The starting design was a 66-residue minibinder, modelled with its first strand paired along a strand of the flagellar protein FliO/FliZ from Neptunomonas.

Target: MAWFVLAVMIMAGLGYWNWQKGQVQLNALKSSGFDVSDDLKGQPRLVVDRKNKQIALVTASGYRIIPMVSLIASDMLFDRGVQMEQDFRIELQLIASVQPAGPVYYENETLARMALDKLHAALR

Starting binder: GPPSPEEIMERVLRRARAIIYLRLKEGARVYSIILLDEYGVYEFTREDLKDLIEEVEAEVEAEASQ

Computed backbone of the complex, before any changes:
């Protein structure tokens, strides 16, 4: 059906456009002096700068730099669904004087665990 | 003077328990925790948290049945 093919192509184009916006924001982050030492992936994308002791969250609409000194805790968690565990994510708890950060979502447990392990290594 | 290692571990474990409790009340499950303390960075893996999670789960379940 011609309409189905057109819809698929439009959705693919929008997906590519959104991905491109994220790349623009990551490049802007790097240009601001952020040294990406680790890419923890996720949605929003979580990146680490070990040199300047900071992390950042990157989306298609912008980025936010969070100094490591603002971080007080992080946990990996998930929701229990009817048939399986879902919504694997990392929470970042920040000092009360700064705006809270939302969770960073991962497709599966393994990716979330790898990200938390990398975060721990960077915080040591 | 500085706190003893026992005092530090006690406050860090208390923070870990609070996180587990809050996540369970939200309907989520905690897999592991990193806590940043003035005197160090503490990681609790799934294995480290197993007994604590079970204890808090029992507490939350008992509360729900009242």
């Amino acid at each position: 059906m011609a309409w189905f093919v057109l819809a698929v192509m439009i959705m693919a184009g929008l997906g590519y456009w959104n991905w491109q916006k994220g790349q623009v924001q990551l490049n802007a982050l790097k240009s601001s002096g952020f040294d990406v030492s680790d890419d923890l992936k996720g949605q929003p994308r979580l990146v680490v700068d070990r040199k300047n002791k900071q992390i950042a969250l990157v989306t298609a609409s912008g980025y936010r730099i969070i100094p490591m000194v603002s971080l007080i805790a992080s946990d990996m968690l998930f929701d229990r669904g009817v048939q399986m565990e879902q919504d694997f994510r990392i929470e970042l708890q920040l000092i009360a004087s700064v705006q809270p950060a939302g969770p960073v979502y991962y497709e599966n447990e393994t990716l979330a665990r790898m990200a938390l392990d990398k975060l721990h290594a960077a915080l040591r | 003077g500085p706190p003893s290692p026992e005092e530090i571990m006690e406050r860090v474990l208390r923070r870990a328990r609070a996180i587990i409790y809050l996540r369970l009340k939200e309907g989520a499950r905690v897999y592991s925790i990193i806590l940043l303390d003035e005197y160090g960075v503490y990681e609790f893996t799934r294995e480290d948290l197993k007994d604590l999670i079970e204890e808090v789960e029992a507490e939350v379940e008992a509360e729900a049945s009242q």

Binder residues 29 to 36 formed backbone hydrogen bonds with the target's F78, M76, S74 and I72. The binder's first helix lay over target D75 and L77, while its I34, L36, V41 and E43 met the target helix carrying L116, H120 and L123. All structures and outcomes here were computed rather than measured, and real binding may differ.

The first design made the substitution R29G. This first-strand arginine had rested against target F78, near the like charge of R80. Predicted binding was essentially unchanged. Glycine kept the backbone hydrogen bond to F78, and binder E57 gained a salt bridge with R80, so the arginine side chain seemed dispensable. The starting design remained the parent.

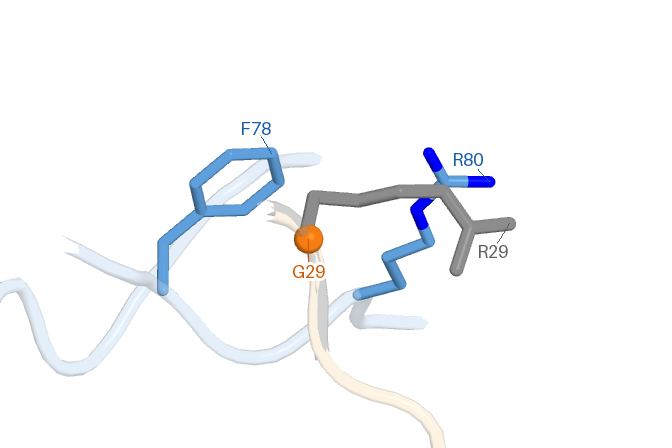
R29G beside target F78 and R80, with the old side chain gray, the new one orange and target residues blue. The close-ups each come from a single predicted structure, whose polar contacts are dashed; only those that persist from model to model count as bonds in the text.

V41M changed a second-strand valine that touched target L123. Computed binding dropped sharply. Methionine reached H120 and R124 as well as L123, but a long, flexible chain may have fitted less well than compact valine.

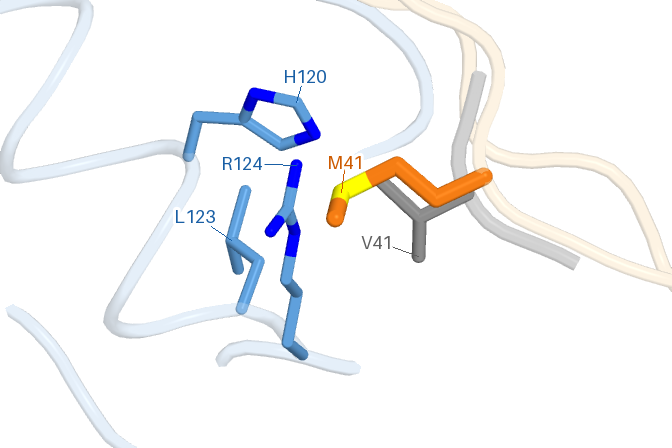
V41M with target H120, L123 and R124.

Next came I19H+G27H+V30L. Binder I19, in the first helix, lay against target D75; the loop residue G27 grazed D79 and R80; and V30 brushed D75 through L77. The design ranked far lower. H19 hydrogen-bonded to D75, L30 met D75 and L77, and H27 found no lasting partner. These contacts did not explain the loss.

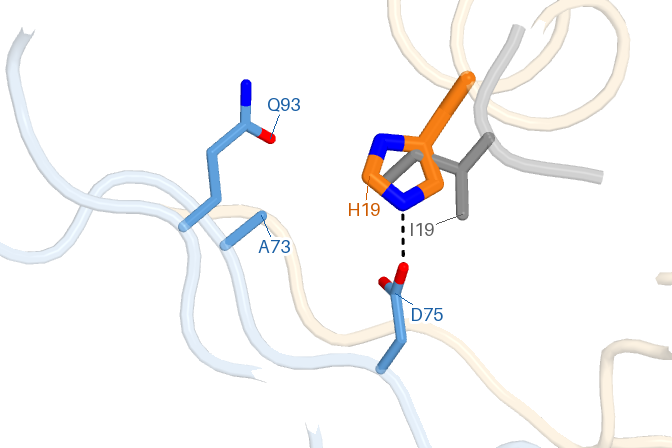
I19H with target A73, D75 and Q93.

Y31D replaced a first-strand tyrosine that contacted target M76 and F78 and hydrogen-bonded to E109. Predicted binding was improved, and this design became the parent. Aspartate kept the backbone bond to M76 and still touched M76 and F78, while adding a salt bridge with target R113. Binder R46 also paired with target E85. The new charge pairs probably outweighed the aspartate's closeness to acidic E109.

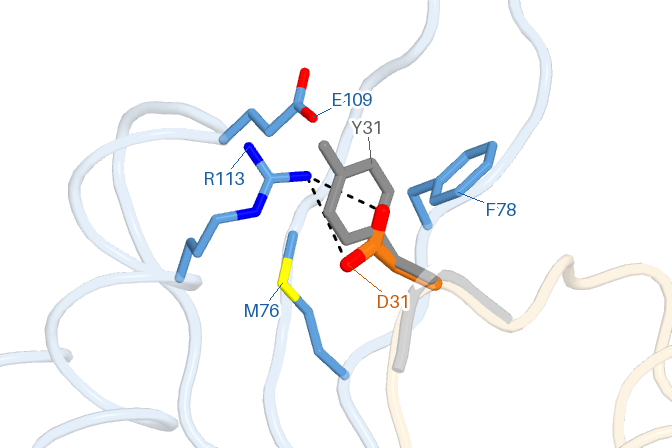
Y31D with target M76, F78, E109 and R113.

R23H+R29G+E43Y followed. Binder R23, in the first helix, had formed a salt bridge with target D75 and touched L77 and E91. R29 lay against F78 and R80, and second-strand E43 hydrogen-bonded to H120 near acidic D117. The combination outperformed the parent in silico and took its place. H23 hydrogen-bonded to D75 and kept L77, G29 held the strand pairing, and Y43 covered L116 and H120 while hydrogen-bonding to D117. Relief of charge repulsion and added aromatic packing plausibly helped, though no single substitution could be credited.

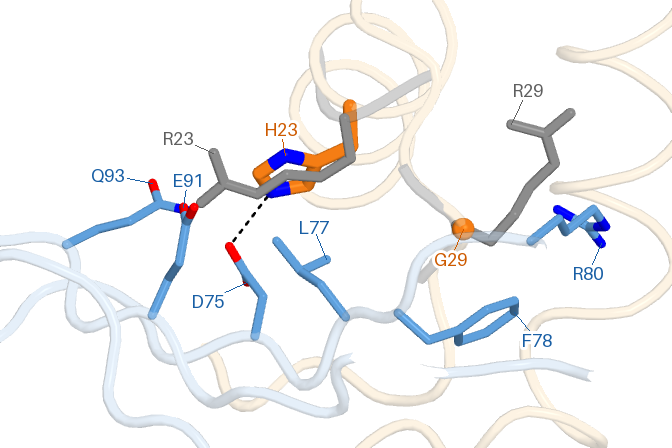
R23H and R29G with target D75, L77, F78, R80, E91 and Q93.

V41H put a histidine in place of the valine beside target L123. This design was predicted to bind much more weakly, and it could not be placed reliably on the target. Like methionine, histidine is larger than valine, which suggested limited room here.

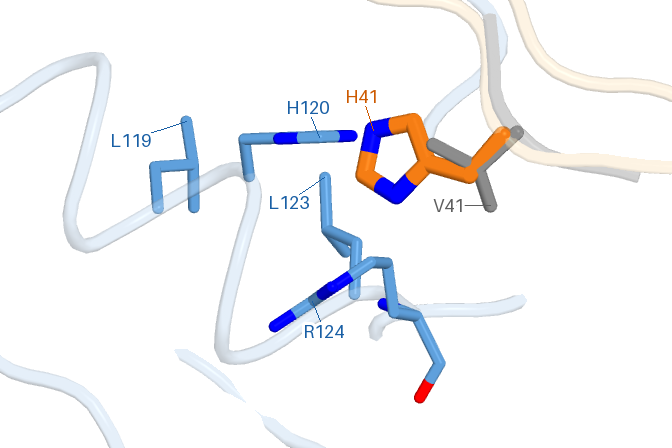
V41H, superimposed on the parent's pose, with target L119, H120, L123 and R124.

H23N+S32L+Y43N altered the histidine bonded to target D75, a serine whose backbone paired with M76, and the tyrosine covering L116 and H120. Computed binding fell steeply. With no dependable arrangement to inspect, the cause stayed uncertain: the asparagines may have offered less packing surface than the rings, or leucine may have crowded the strand.

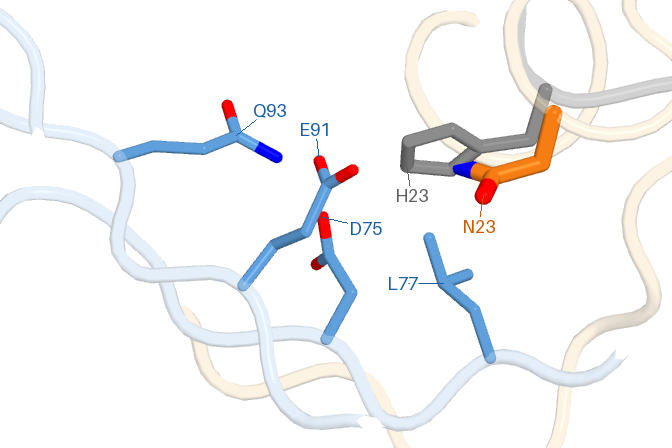
H23N, overlaid on the parent's pose, with target D75, L77, E91 and Q93.

H23R+S32A+L36V revisited the binder's partners for target D75 and M76, and changed a first-strand leucine nestled against L71, I72 and L123. Predicted binding was reduced. Arginine restored the D75 salt bridge and both strand positions kept their backbone bonds, but V36 touched only I72. Binder V30 also lost L77, and D31 and R46 lost F78, so looser packing at that end may have contributed.

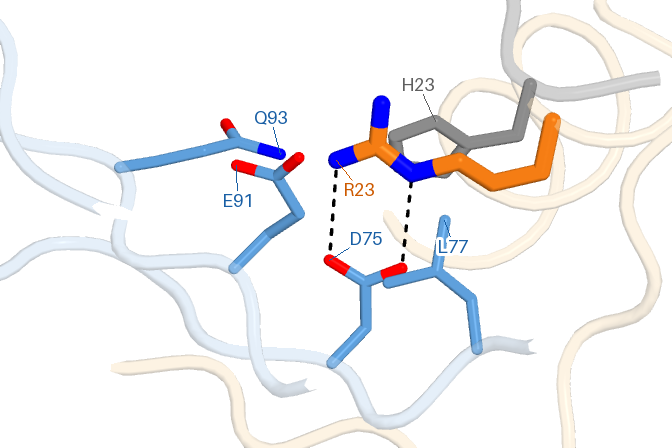
H23R with target D75, L77, E91 and Q93.

R15Y exchanged a first-helix arginine that hydrogen-bonded to the backbone of target I72. The design ranked about level with the parent and was not adopted. Tyrosine made no persistent contact with the target, suggesting that the original bond contributed little.

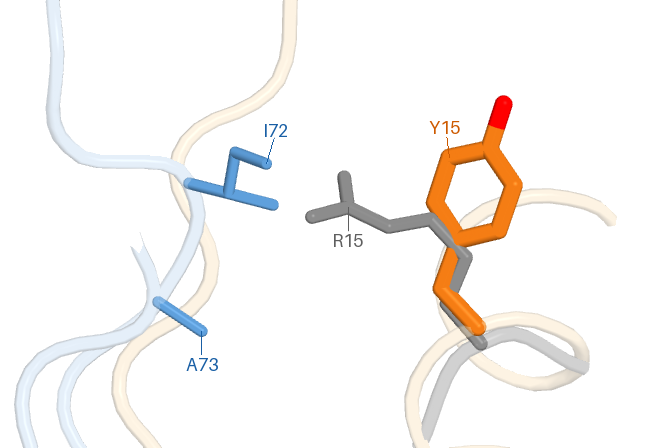
R15Y with target I72 and A73.

L35I concerned a first-strand leucine that only skimmed target I72 and A73. Computed binding held steady, and the parent stayed. Isoleucine made the same faint contact, as might be expected for a conservative swap at the margin of the interface.

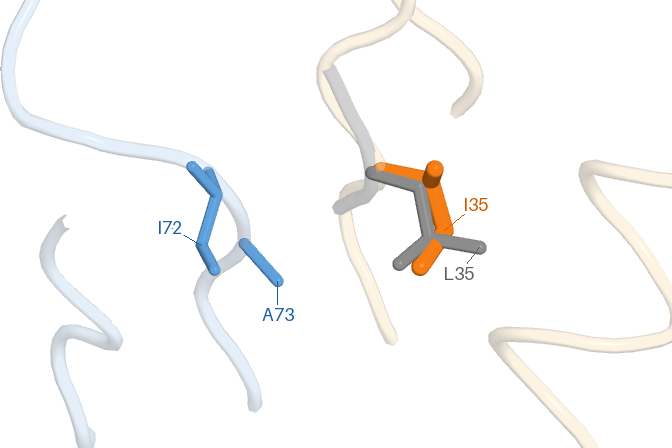
L35I with target I72 and A73.

Then came I19V+D31P+I34F. Binder I19 now had only glancing contact with target A73, D75 and Q93. D31 paired with M76 and R113, and I34 bonded to the S74 backbone while leaning on L116 and H120. The design underperformed badly in silico, and its placement was uncertain. Proline lacks the backbone NH used in strand pairing, and phenylalanine may have been too bulky, but their effects could not be separated.

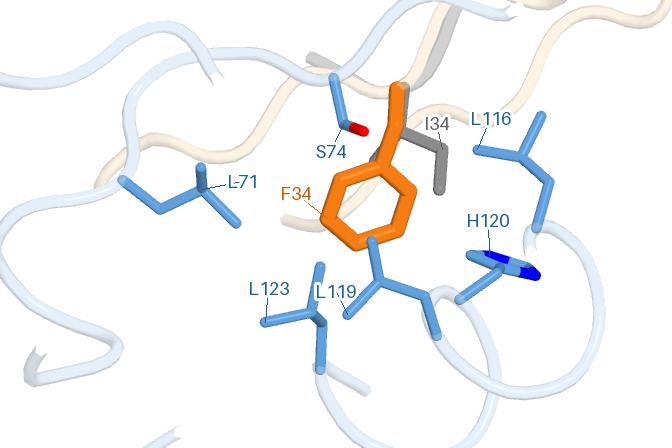
I34F, placed on the parent's pose, with target L71, S74, L116, L119, H120 and L123.

V30S+D31E+I34L changed three first-strand residues: the valine against target L77, the aspartate touching M76, F78 and R113, and the isoleucine against L116 and H120. Predicted binding was greatly reduced. S30 retained only slight contact, and E31 kept the R113 salt bridge but lost F78. L34 spread further, reaching L119 and L123. Lost packing could have mattered, as could giving up two beta-branched residues, which generally favor strands.

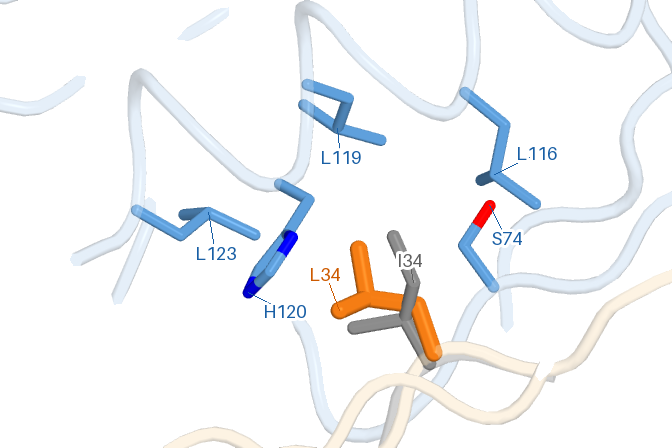
I34L with target S74, L116, L119, H120 and L123.

L36V alone shortened the leucine that touched target L71, I72 and L123. There was no appreciable change in computed binding, and the parent was retained. Valine lost L71 and L123 but kept I72 and its backbone bond. The earlier decline with H23R+S32A+L36V therefore probably involved the other substitutions, alone or in combination with this one.

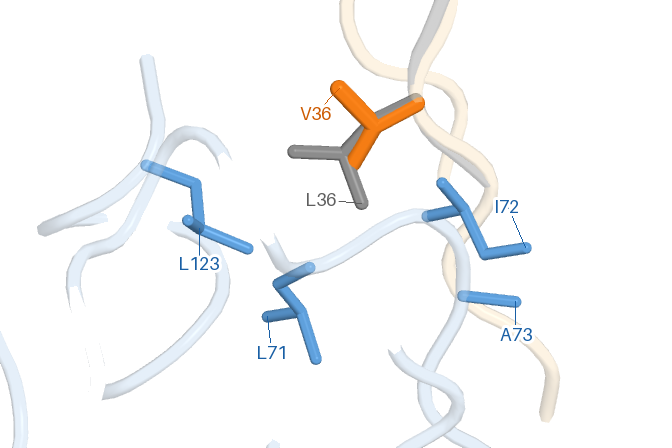
L36V with target L71, I72, A73 and L123.

G27V+L36F+E57Q changed that same leucine, a loop glycine with no regular target partner, and a second-helix glutamate just within reach of target R80. The design ranked far below the parent, with no trustworthy binding geometry. Phenylalanine might have overfilled the space by I72, or valine might have strained a loop that needed glycine's flexibility.

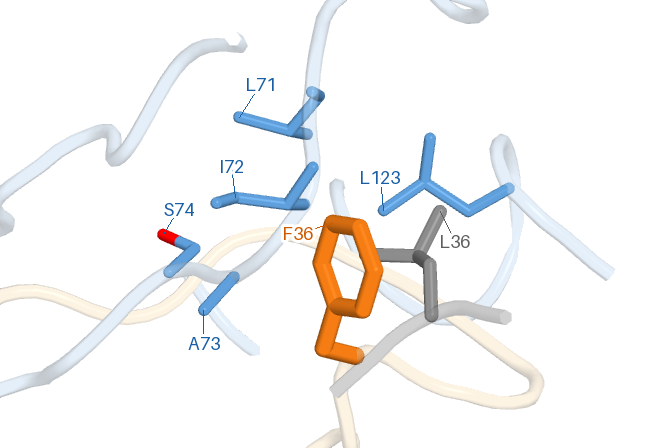
L36F, superimposed on the parent's pose, with target L71, I72, A73, S74 and L123.

L35V returned to the leucine lightly touching target I72 and A73. Predicted binding stayed about the same, so the parent carried on. Valine remained peripheral, its neighbors picked up some packing, and binder R15 lost its bond to I72. This position appeared tolerant of similar aliphatic side chains.

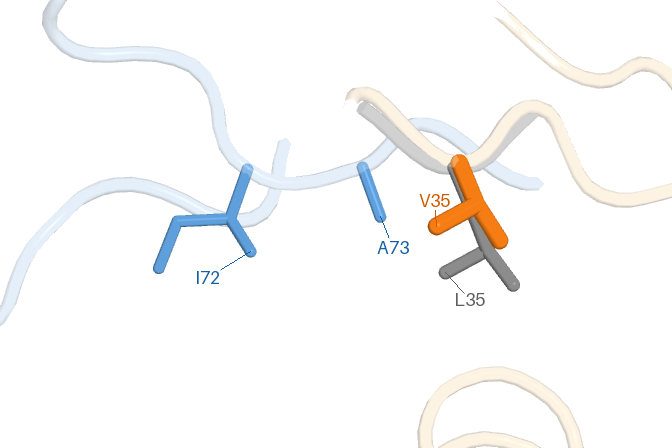
L35V with target I72 and A73.

A28Y+L36W+R46W replaced a loop alanine grazing target F78, D79 and R89, the leucine beside I72, and a second-helix arginine that touched F78 and paired with E85. Computed binding went down substantially. Y28 met L77 and D79, and W36 extended to A73 and S74, but W46 lost steady hold of the target. Binder V30 and D31 also slipped off L77 and F78. Either the missing salt bridge or displacement by the large rings could have been responsible.

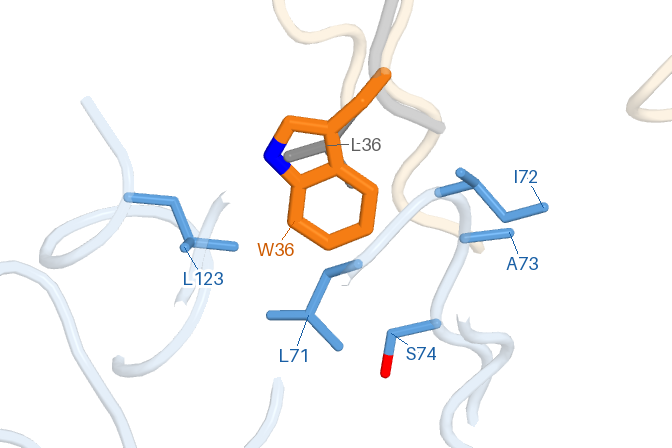
L36W with target L71, I72, A73, S74 and L123.

The best design overall was thus R23H+R29G+Y31D+E43Y. It ranked far higher than the start, and its interface was predicted with confidence.

Final binder: GPPSPEEIMERVLRRARAIIYLHLKEGAGVDSIILLDEYGVYYFTREDLKDLIEEVEAEVEAEASQ

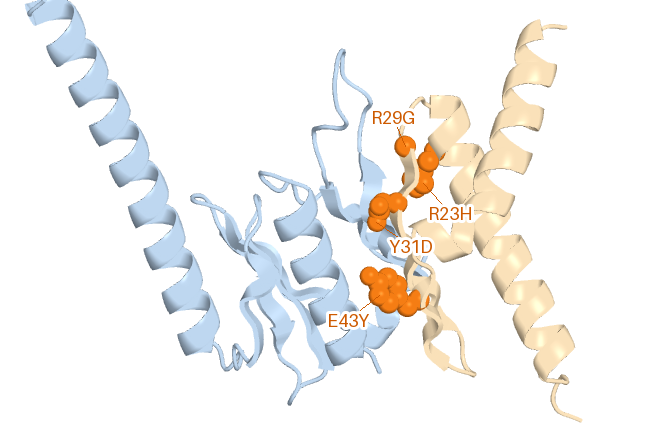
The final complex, with the target pale blue, the binder pale orange and side chains that differ from the start shown as orange spheres.

For this target, the predictions favored intact strand pairing from binder positions 29, 31, 32, 34 and 36 to target F78, M76, S74 and I72. Around it, they favored aspartate at 31 facing R113, and compact hydrophobic side chains: valine at 41 against L123 and leucine or valine at 36 against I72. Histidine at 23 by D75, glycine at 29 and tyrosine at 43 over L116 and H120 were favored as a set. V30, I34 and R46 appeared worth keeping, although they were only changed in combinations, while positions 15 and 35 tolerated the substitutions tried.

The predictions argued against larger residues at 41 and, less directly, against proline in the paired strand or aromatic rings at 34 and 36. Touching more of the target did not by itself improve predicted binding.